# Tuning a minibinder against an arsenate reductase family protein

The surface covered by this binder has two neighboring parts: a helix that presents both charged and small or flexible nonpolar side chains, and an acidic loop between two strands. It belongs to an arsenate reductase family protein from Bacillota. The binder, a 91-residue miniprotein, met it with helices 1 and 3. Every structure and outcome here was computed rather than measured in an experiment.

Target sequence: MCVYTFICYGKCSTCQKARRHLEELNVSFVVREIKEENPTVEELKEWCAMSGLPLRKFFNTSGIKYRELELSKKMDSLSDEEKLVLLASDGMLVKRPLLVSEDTVIVGYRSDVYEGLK

Starting binder: SYERMYQAILADVQEIYRLILAFKQAERGSREAQRILREIIRVYKSAVRKYERFRAAVDGDPRASALDRENVRFFARILKRAKRIIKRRAQ

Predicted complex (target, then binder):
Amino acid sequence: MCVYTFICYGKCSTCQKARRHLEELNVSFVVREIKEENPTVEELKEWCAMSGLPLRKFFNTSGIKYRELELSKKMDSLSDEEKLVLLASDGMLVKRPLLVSEDTVIVGYRSDVYEGLK
Amino acid sequence: SYERMYQAILADVQEIYRLILAFKQAERGSREAQRILREIIRVYKSAVRKYERFRAAVDGDPRASALDRENVRFFARILKRAKRIIKRRAQ
Repeated sequence: MCVYTFICYGKCSTCQKARRHLEELNVSFVVREIKEENPTVEELKEWCAMSGLPLRKFFNTSGIKYRELELSKKMDSLSDEEKLVLLASDGMLVKRPLLVSEDTVIVGYRSDVYEGLK
Repeated sequence: SYERMYQAILADVQEIYRLILAFKQAERGSREAQRILREIIRVYKSAVRKYERFRAAVDGDPRASALDRENVRFFARILKRAKRIIKRRAQ
């Protein structure tokens, strides 16, 4: 019926935990490696709208690239278009995991939110 | 301004999808699920009214930016998707 796309980085412990949870729930999904097939501007724009979250929540703030670009200092001055271009430029800047379907976008892993997928 | 119009529509779209998730989590056929579906439809109609004004303004403005025109197309696509989802849930 509904098949999710689970967008992840395979070496990420949070992604591994989220994947195990989806398997326990018997949720149908396909895996998309964020480094190999990073999100596009168009995808991020749609996912942001669907998620109900601001674009800043799509940034991997614990990541090396985020720190190197000093984005914590720049975030409030970036336009939405600038944020989209940054996120699309490097999949390692994007918060993971993302769980996406026709009608659902879940950013990051929260066990209580995943339990609602049953 | 186009930014205020854009943000007003975006807020409604985000609310629609928040309510869709809540609808999926509610007990099927319950009074709560029906209440949520009615609210989704109400917010959808609000978003469409705002979108129609935004589209008309941008279409009638030869100085509208490429981004303004792209945002009209973006909202057309996402509201069409929302309409399809609403129709399926209402069945």

At the start, binder helix 1 ran from Ala49 and Met50 on the target's helix to Asp103 in its acidic loop. Binder helix 3 laid Phe74 against target Lys45 and Glu46, and offered a row of arginines to target Glu46, Glu102 and Asp103. Each trial changed the binder and was compared with the running best, initially this design.

## Trial 1: Arg81→Met

Binder Arg81, on helix 3, formed a salt bridge with target Glu46 and a hydrogen bond to the backbone of target Glu102. Replacing it with methionine was expected to hurt, and the change was dropped. Met81 only grazed target Glu102. Methionine is long but lacks a charge or a hydrogen bond donor, so it probably could not tie the target's helix and loop together.

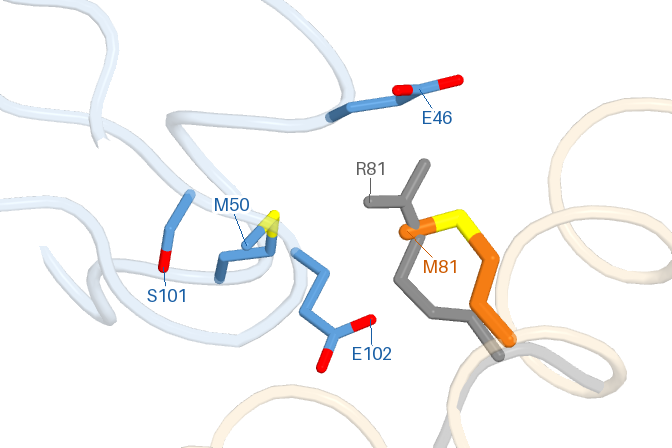
Binder Arg81→Met, with the old side chain in gray, the new one in orange, and target Glu46, Met50, Ser101 and Glu102 in blue. These views use one predicted model apiece and draw its polar contacts as dashes; the text goes by what most predictions agree on, which may be fewer bonds.

## Trial 2: Leu67→Glu + Arg77→Tyr

On binder helix 3, Leu67 lightly touched target Lys45 and Glu81, while Arg77 paired with target Glu46. The result was a large predicted loss, and neither change was kept. The variant could not be placed reliably on the target. An added acid near target Glu81 and a lost positive charge are both plausible causes, but their effects could not be separated.

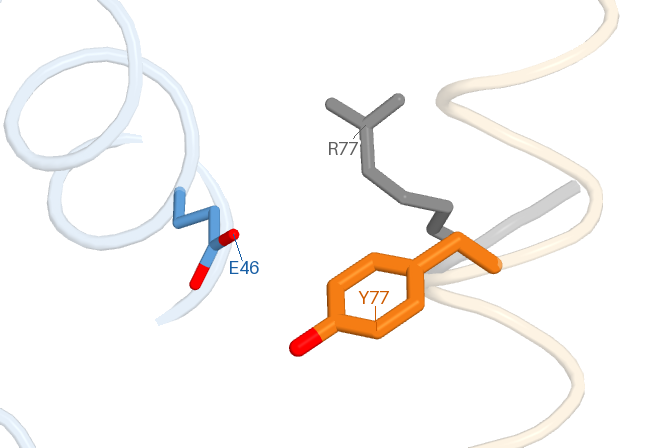
Binder Arg77→Tyr beside target Glu46.

## Trial 3: Arg81→Glu

This change reversed the charge of binder Arg81, which linked target Glu46 and Glu102. It was predicted to destabilize the complex severely, so arginine stayed. No dependable binding arrangement emerged. Together with the milder loss for neutral methionine, this suggests that the acidic surroundings favor a positive side chain and repel a negative one.

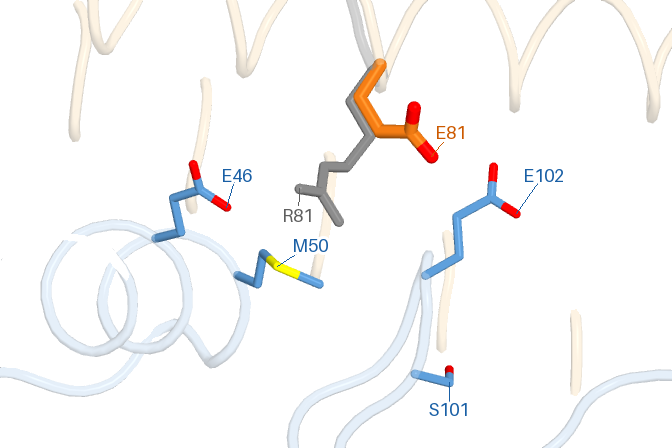
Binder Arg81→Glu, with the variant laid onto the earlier design's pose, near target Glu46, Met50, Ser101 and Glu102.

## Trial 4: Tyr17→Phe + Arg89→Leu

Binder Tyr17, on helix 1, rested against target Met50 and Asp103, and binder Arg89, near the end of helix 3, formed a salt bridge with that same aspartate. The pair brought a large predicted gain and became the running best.

Phe17 kept the tyrosine's partners, whereas Leu89 made no lasting contact. Binder Gln14 gained a hydrogen bond to the backbone of target Cys48, binder Arg88 picked up target Asp103, and binder Arg77 released target Glu46. Removing the tyrosine hydroxyl may have made the ring easier to bury, although this trial could not credit either change alone.

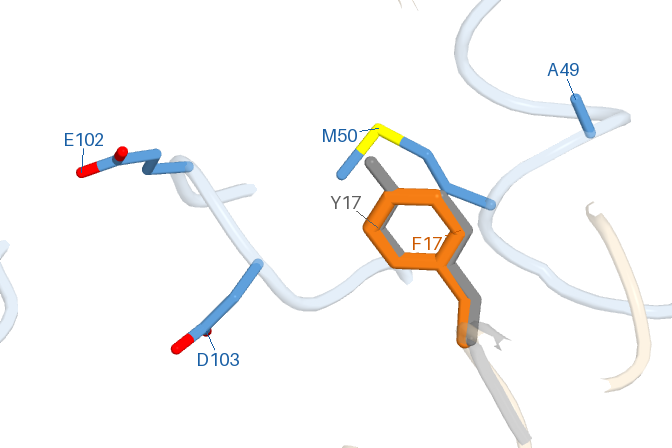
Binder Tyr17→Phe among target Ala49, Met50, Glu102 and Asp103.

## Trial 5: Glu70→Ser

Binder Glu70, on helix 3, made only glancing contact with target Lys45. Serine was expected to hurt and was not adopted. It brushed the same lysine, but binder Gln14 lost its hydrogen bonds to the backbone of target Cys48 and Leu53. Weaker attraction to the lysine may have contributed, though so slight a contact explains little.

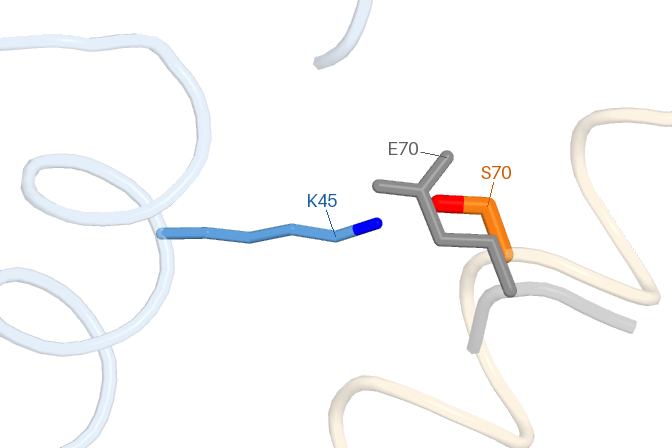
Binder Glu70→Ser near target Lys45.

## Trial 6: Lys24→Gln + Ile78→Leu

Binder Lys24, on helix 1, made a salt bridge with target Asp103 and a hydrogen bond to target Thr104. Binder Ile78, on helix 3, skimmed target Glu46, Ala49 and Met50. A predicted loss left the running best unchanged.

Gln24 hydrogen bonded to both of the lysine's partners, and Leu78 settled against target Met50. However, the lysine's salt bridge was gone, as was the one from binder Arg88 to target Glu102. Poorer charge pairing with the acidic loop is a reasonable explanation, but the leucine may share the blame.

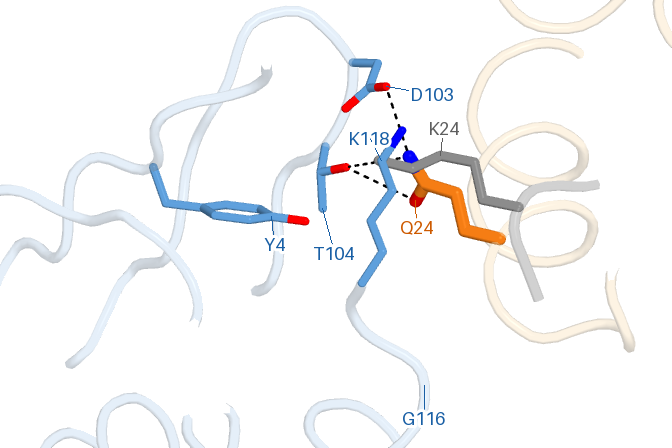
Binder Lys24→Gln with target Tyr4, Asp103, Thr104, Gly116 and Lys118.

## Trial 7: Phe17→Trp + Gln25→Met

Along binder helix 1, Phe17 lay against target Met50 and Asp103, and Gln25 against target Gly116. The prediction was essentially unchanged, and the pair was set aside. Trp17 still covered target Met50 and donated a hydrogen bond to the backbone of target Asp103, while Met25 stayed on the glycine. Binder Arg81 lost its hydrogen bond to target Glu102, so gains and losses may have canceled.

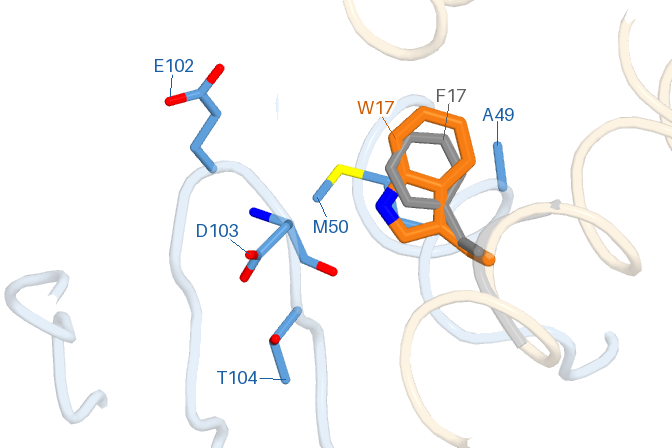
Binder Phe17→Trp among target Ala49, Met50, Glu102, Asp103 and Thr104.

## Trial 8: Phe74→Tyr

The ring of binder Phe74 lay across target Lys45 and Glu46. Adding a hydroxyl was predicted to destabilize the complex, and phenylalanine remained. Tyr74 kept both contacts and hydrogen bonded to the backbone of target Lys45, but binder Gln14 lost its bonds to the target backbone. A buried hydroxyl must give up water, and its new bond may not have repaid that cost and the disturbance elsewhere.

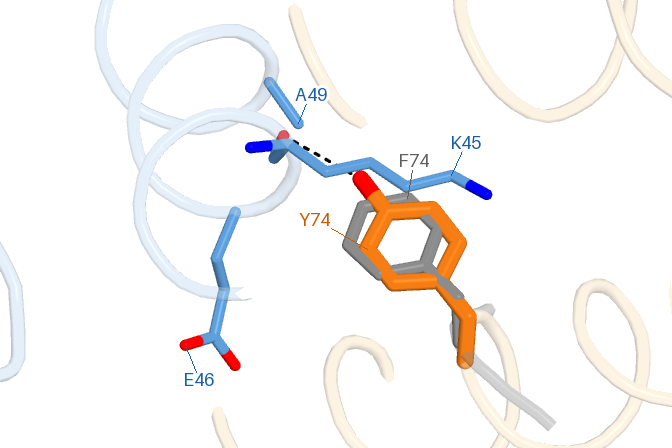
Binder Phe74→Tyr beside target Lys45, Glu46 and Ala49.

## Trial 9: Gln25→Leu

Binder Gln25 touched Gly116, in a helix near the target's C-terminus. Leucine was predicted to stabilize the complex and joined the running best. Leu25 kept the glycine contact, binder Leu21 now met target Val113, and binder Lys24 gained a hydrogen bond to target Tyr4. A nonpolar side chain probably suited the flat surface that glycine leaves, extending a small hydrophobic patch.

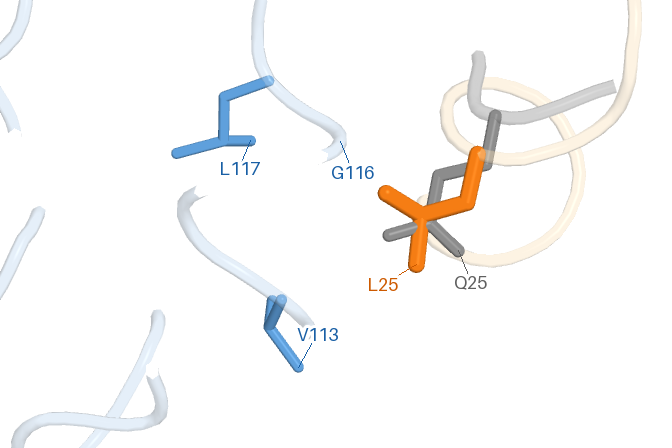
Binder Gln25→Leu near target Val113, Gly116 and Leu117.

## Trial 10: Ile78→Asn

Binder Ile78 sat at the edge of contact with target Glu46, Ala49 and Met50. Asparagine gave a predicted loss and was discarded. Although Asn78 hydrogen bonded to target Glu46, binder Arg81 lost its close fit against target Met50 and Glu102, and binder Leu21 left target Val113. Nonpolar bulk here may support neighboring side chains even when it hardly reaches the target.

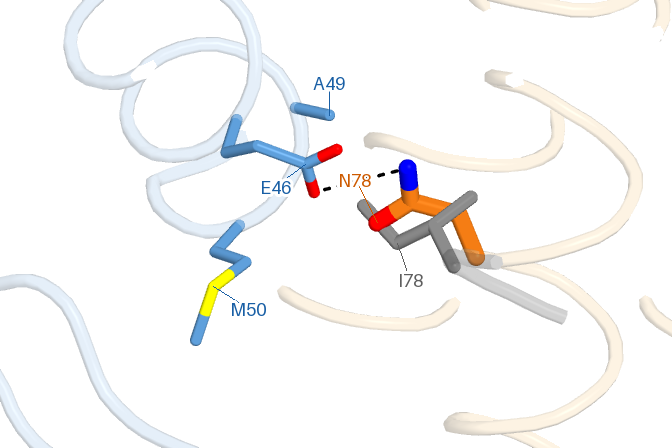
Binder Ile78→Asn with target Glu46, Ala49 and Met50.

## Trial 11: Phe17→Met + Phe74→Ala

Both binder rings faced the same target helix, Phe17 on target Met50 and Phe74 on target Lys45 and Glu46. Replacing them was expected to hurt badly, and both were retained. The variant adopted a different pose, with binder Met17 on target Met1 and binder Ala74 just reaching target Phe29 and Val30. One or both rings probably helped to locate the binder on its original site.

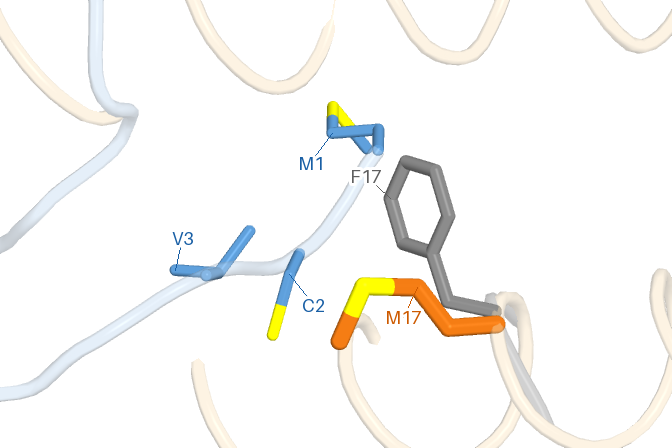
Binder Phe17→Met, with the old binder laid onto the new pose, near target Met1, Cys2 and Val3.

## Trial 12: Glu70→Ser

In the running best, which now carried Leu25, binder Glu70 had no persistent partner on the target. Serine was predicted to be about neutral and was not carried forward. Ser70 found no partner either. The same change had given a predicted loss in trial 5, a reminder that a peripheral position can behave differently as the rest of a design changes.

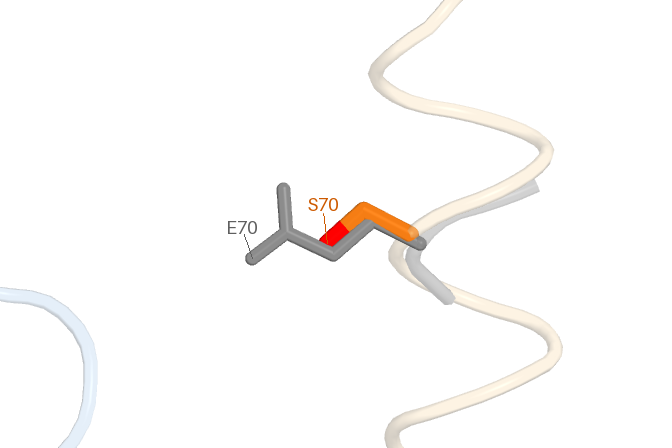
Binder Glu70→Ser, with no target residue close enough to be drawn.

## Trial 13: Phe17→Tyr + Leu25→Gln

These changes restored two starting residues, where binder Phe17 covered target Met50 and binder Leu25 covered target Gly116. A large predicted loss followed, and the running best stood.

Tyr17 contacted target Met50 and Asp103, Gln25 scarcely reached the glycine, and binder Leu21 lost target Val113. Because this loss was large while the predicted gain from Leu25 alone had been more modest, phenylalanine probably also had an advantage over tyrosine at position 17.

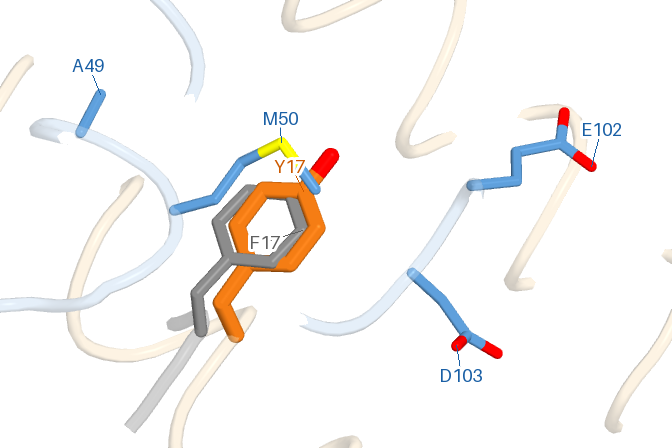
Binder Phe17→Tyr among target Ala49, Met50, Glu102 and Asp103.

## Trial 14: Glu3→Tyr

Binder Glu3, at the beginning of helix 1, had no regular contact with the target. Tyrosine made no appreciable difference to the prediction and was left out. Tyr3 did not engage the target either, presumably because it lay too far from the interface.

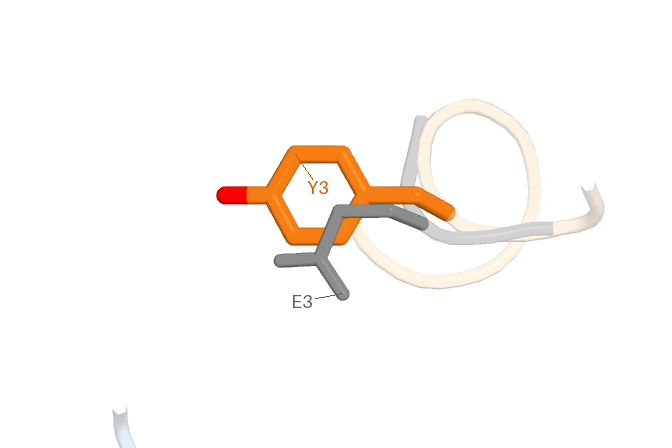
Binder Glu3→Tyr, with no target residue near enough to be shown.

## Trial 15: Leu25→Glu + Phe74→Ile

Binder Leu25 rested on target Gly116, and binder Phe74 spanned target Lys45 and Glu46. Together the changes were predicted to destabilize the complex strongly, and both were rejected. Glu25 lost steady contact, Ile74 kept only the lysine, and binder Gln14 and Arg18 lost hydrogen bonds to the target backbone. A charge on a nonpolar patch and a branched side chain in place of a broad ring could each have contributed.

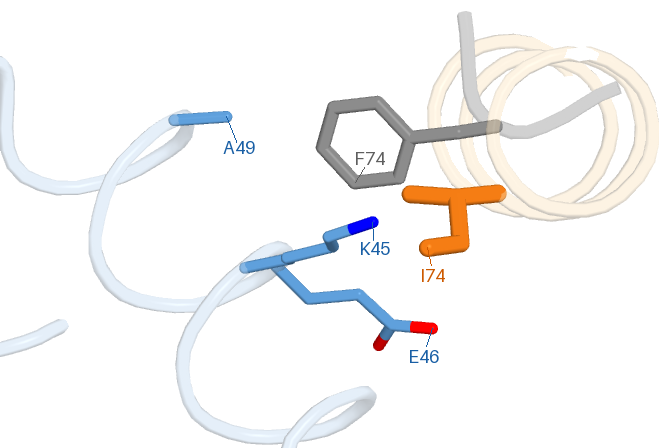
Binder Phe74→Ile beside target Lys45, Glu46 and Ala49.

## Trial 16: Arg77→Pro

By this stage, binder Arg77 on helix 3 made no consistent contact with the target. Proline was expected to hurt greatly and was not kept. Pro77 also lacked a target partner, yet binder Gln14 and Arg18 lost their bonds to the target backbone. Proline cannot donate the backbone hydrogen bond that a helix needs, so it likely distorted helix 3 and altered how the binder sat.

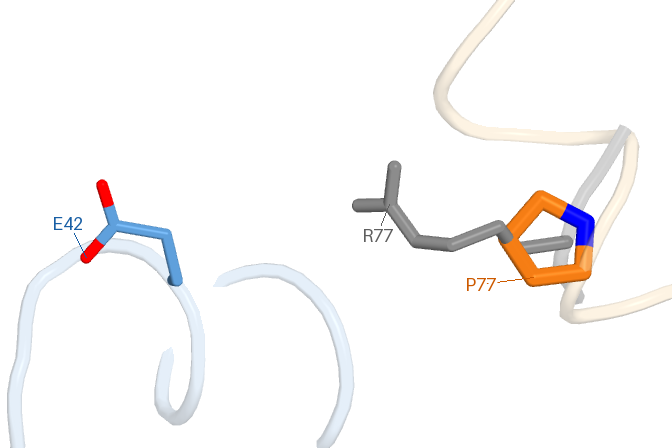
Binder Arg77→Pro near target Glu42.

## Trial 17: Phe17→Ala + Leu21→Phe

One turn apart on binder helix 1, Phe17 touched target Met50 and Leu21 touched target Val113. Moving the ring along the helix produced a predicted loss, so neither change survived. Ala17 still met the methionine, but Phe21 only brushed the valine, and binder Lys24 and Arg81 lost hydrogen bonds to target Tyr4 and Glu102, respectively. Bulk at one position apparently could not replace bulk at the other.

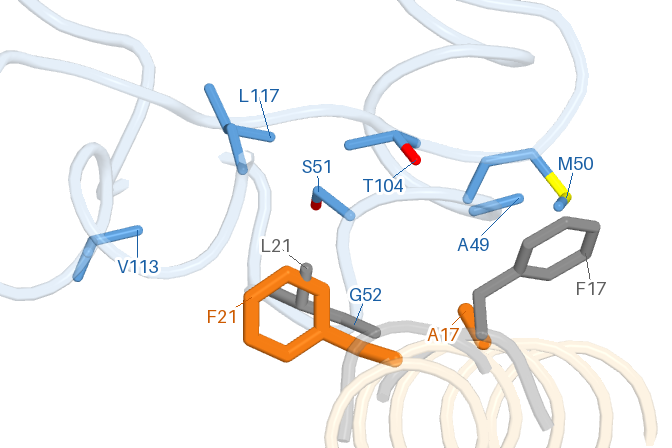
Binder Phe17→Ala + Leu21→Phe with target Ala49, Met50, Gly52, Thr104, Val113 and Leu117.

## Trial 18: Phe74→Ile + Arg88→Lys

On helix 3, binder Phe74 covered target Lys45 and Glu46, and binder Arg88 paired with target Glu102. The predicted loss was large, and the running best held. Lys88 preserved the salt bridge, while Ile74 shifted to target Glu42 and Lys45. Binder Gln14 and Arg18 again lost their bonds to the target backbone. The resemblance to trial 15 points toward the missing ring, though isoleucine was never tested alone.

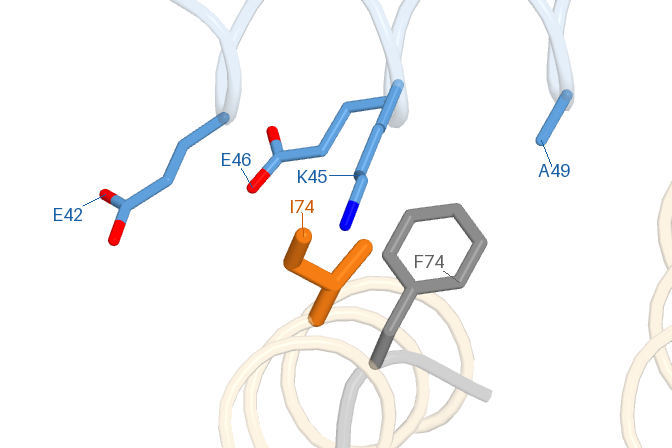
Binder Phe74→Ile with target Glu42, Lys45, Glu46 and Ala49.

## The final design

The overall best came from trial 9 and carried Tyr17→Phe + Gln25→Leu + Arg89→Leu. It represented a large predicted gain over the start, and its interface was modeled with confidence.

Final binder: SYERMYQAILADVQEIFRLILAFKLAERGSREAQRILREIIRVYKSAVRKYERFRAAVDGDPRASALDRENVRFFARILKRAKRIIKRLAQ

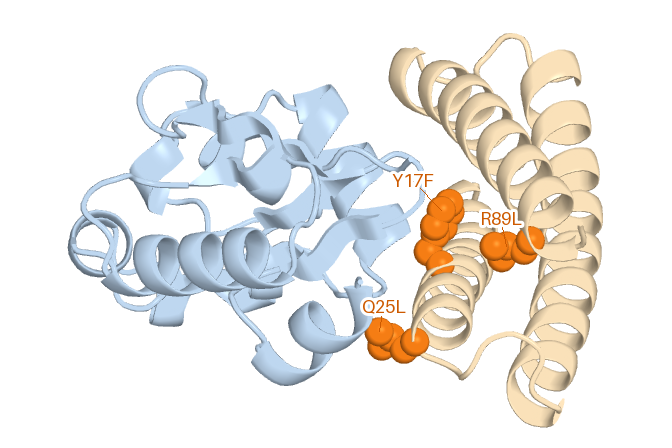
The whole final complex, with the target in pale blue, the binder in pale orange and the side chains that differ from the start as orange spheres.

## What this target wants from a binder

The predictions favor nonpolar cover for the target's helices: binder Phe17 on target Met50, binder Phe74 across target Lys45 and Glu46, and binder Leu21 and Leu25 on target Val113 and Gly116. At both ring positions they lean toward an aromatic side chain without a hydroxyl.

They also favor positive charge facing the target's acids. The clearest case is binder Arg81 between target Glu46 and Glu102, accompanied by binder Lys24 at target Asp103 and binder Arg84 and Arg88 at target Glu102. Hydrogen bonds from binder Gln14 and Arg18 to the target backbone at Cys48, Gly52 and Leu53 often vanished alongside predicted losses, although neither residue was changed directly.

The predictions disfavor removing or reversing the charge at binder position 81, replacing Phe74, putting polar asparagine at position 78 and placing proline within helix 3. They also caution against adding a hydrogen bond at the expense of the surrounding fit.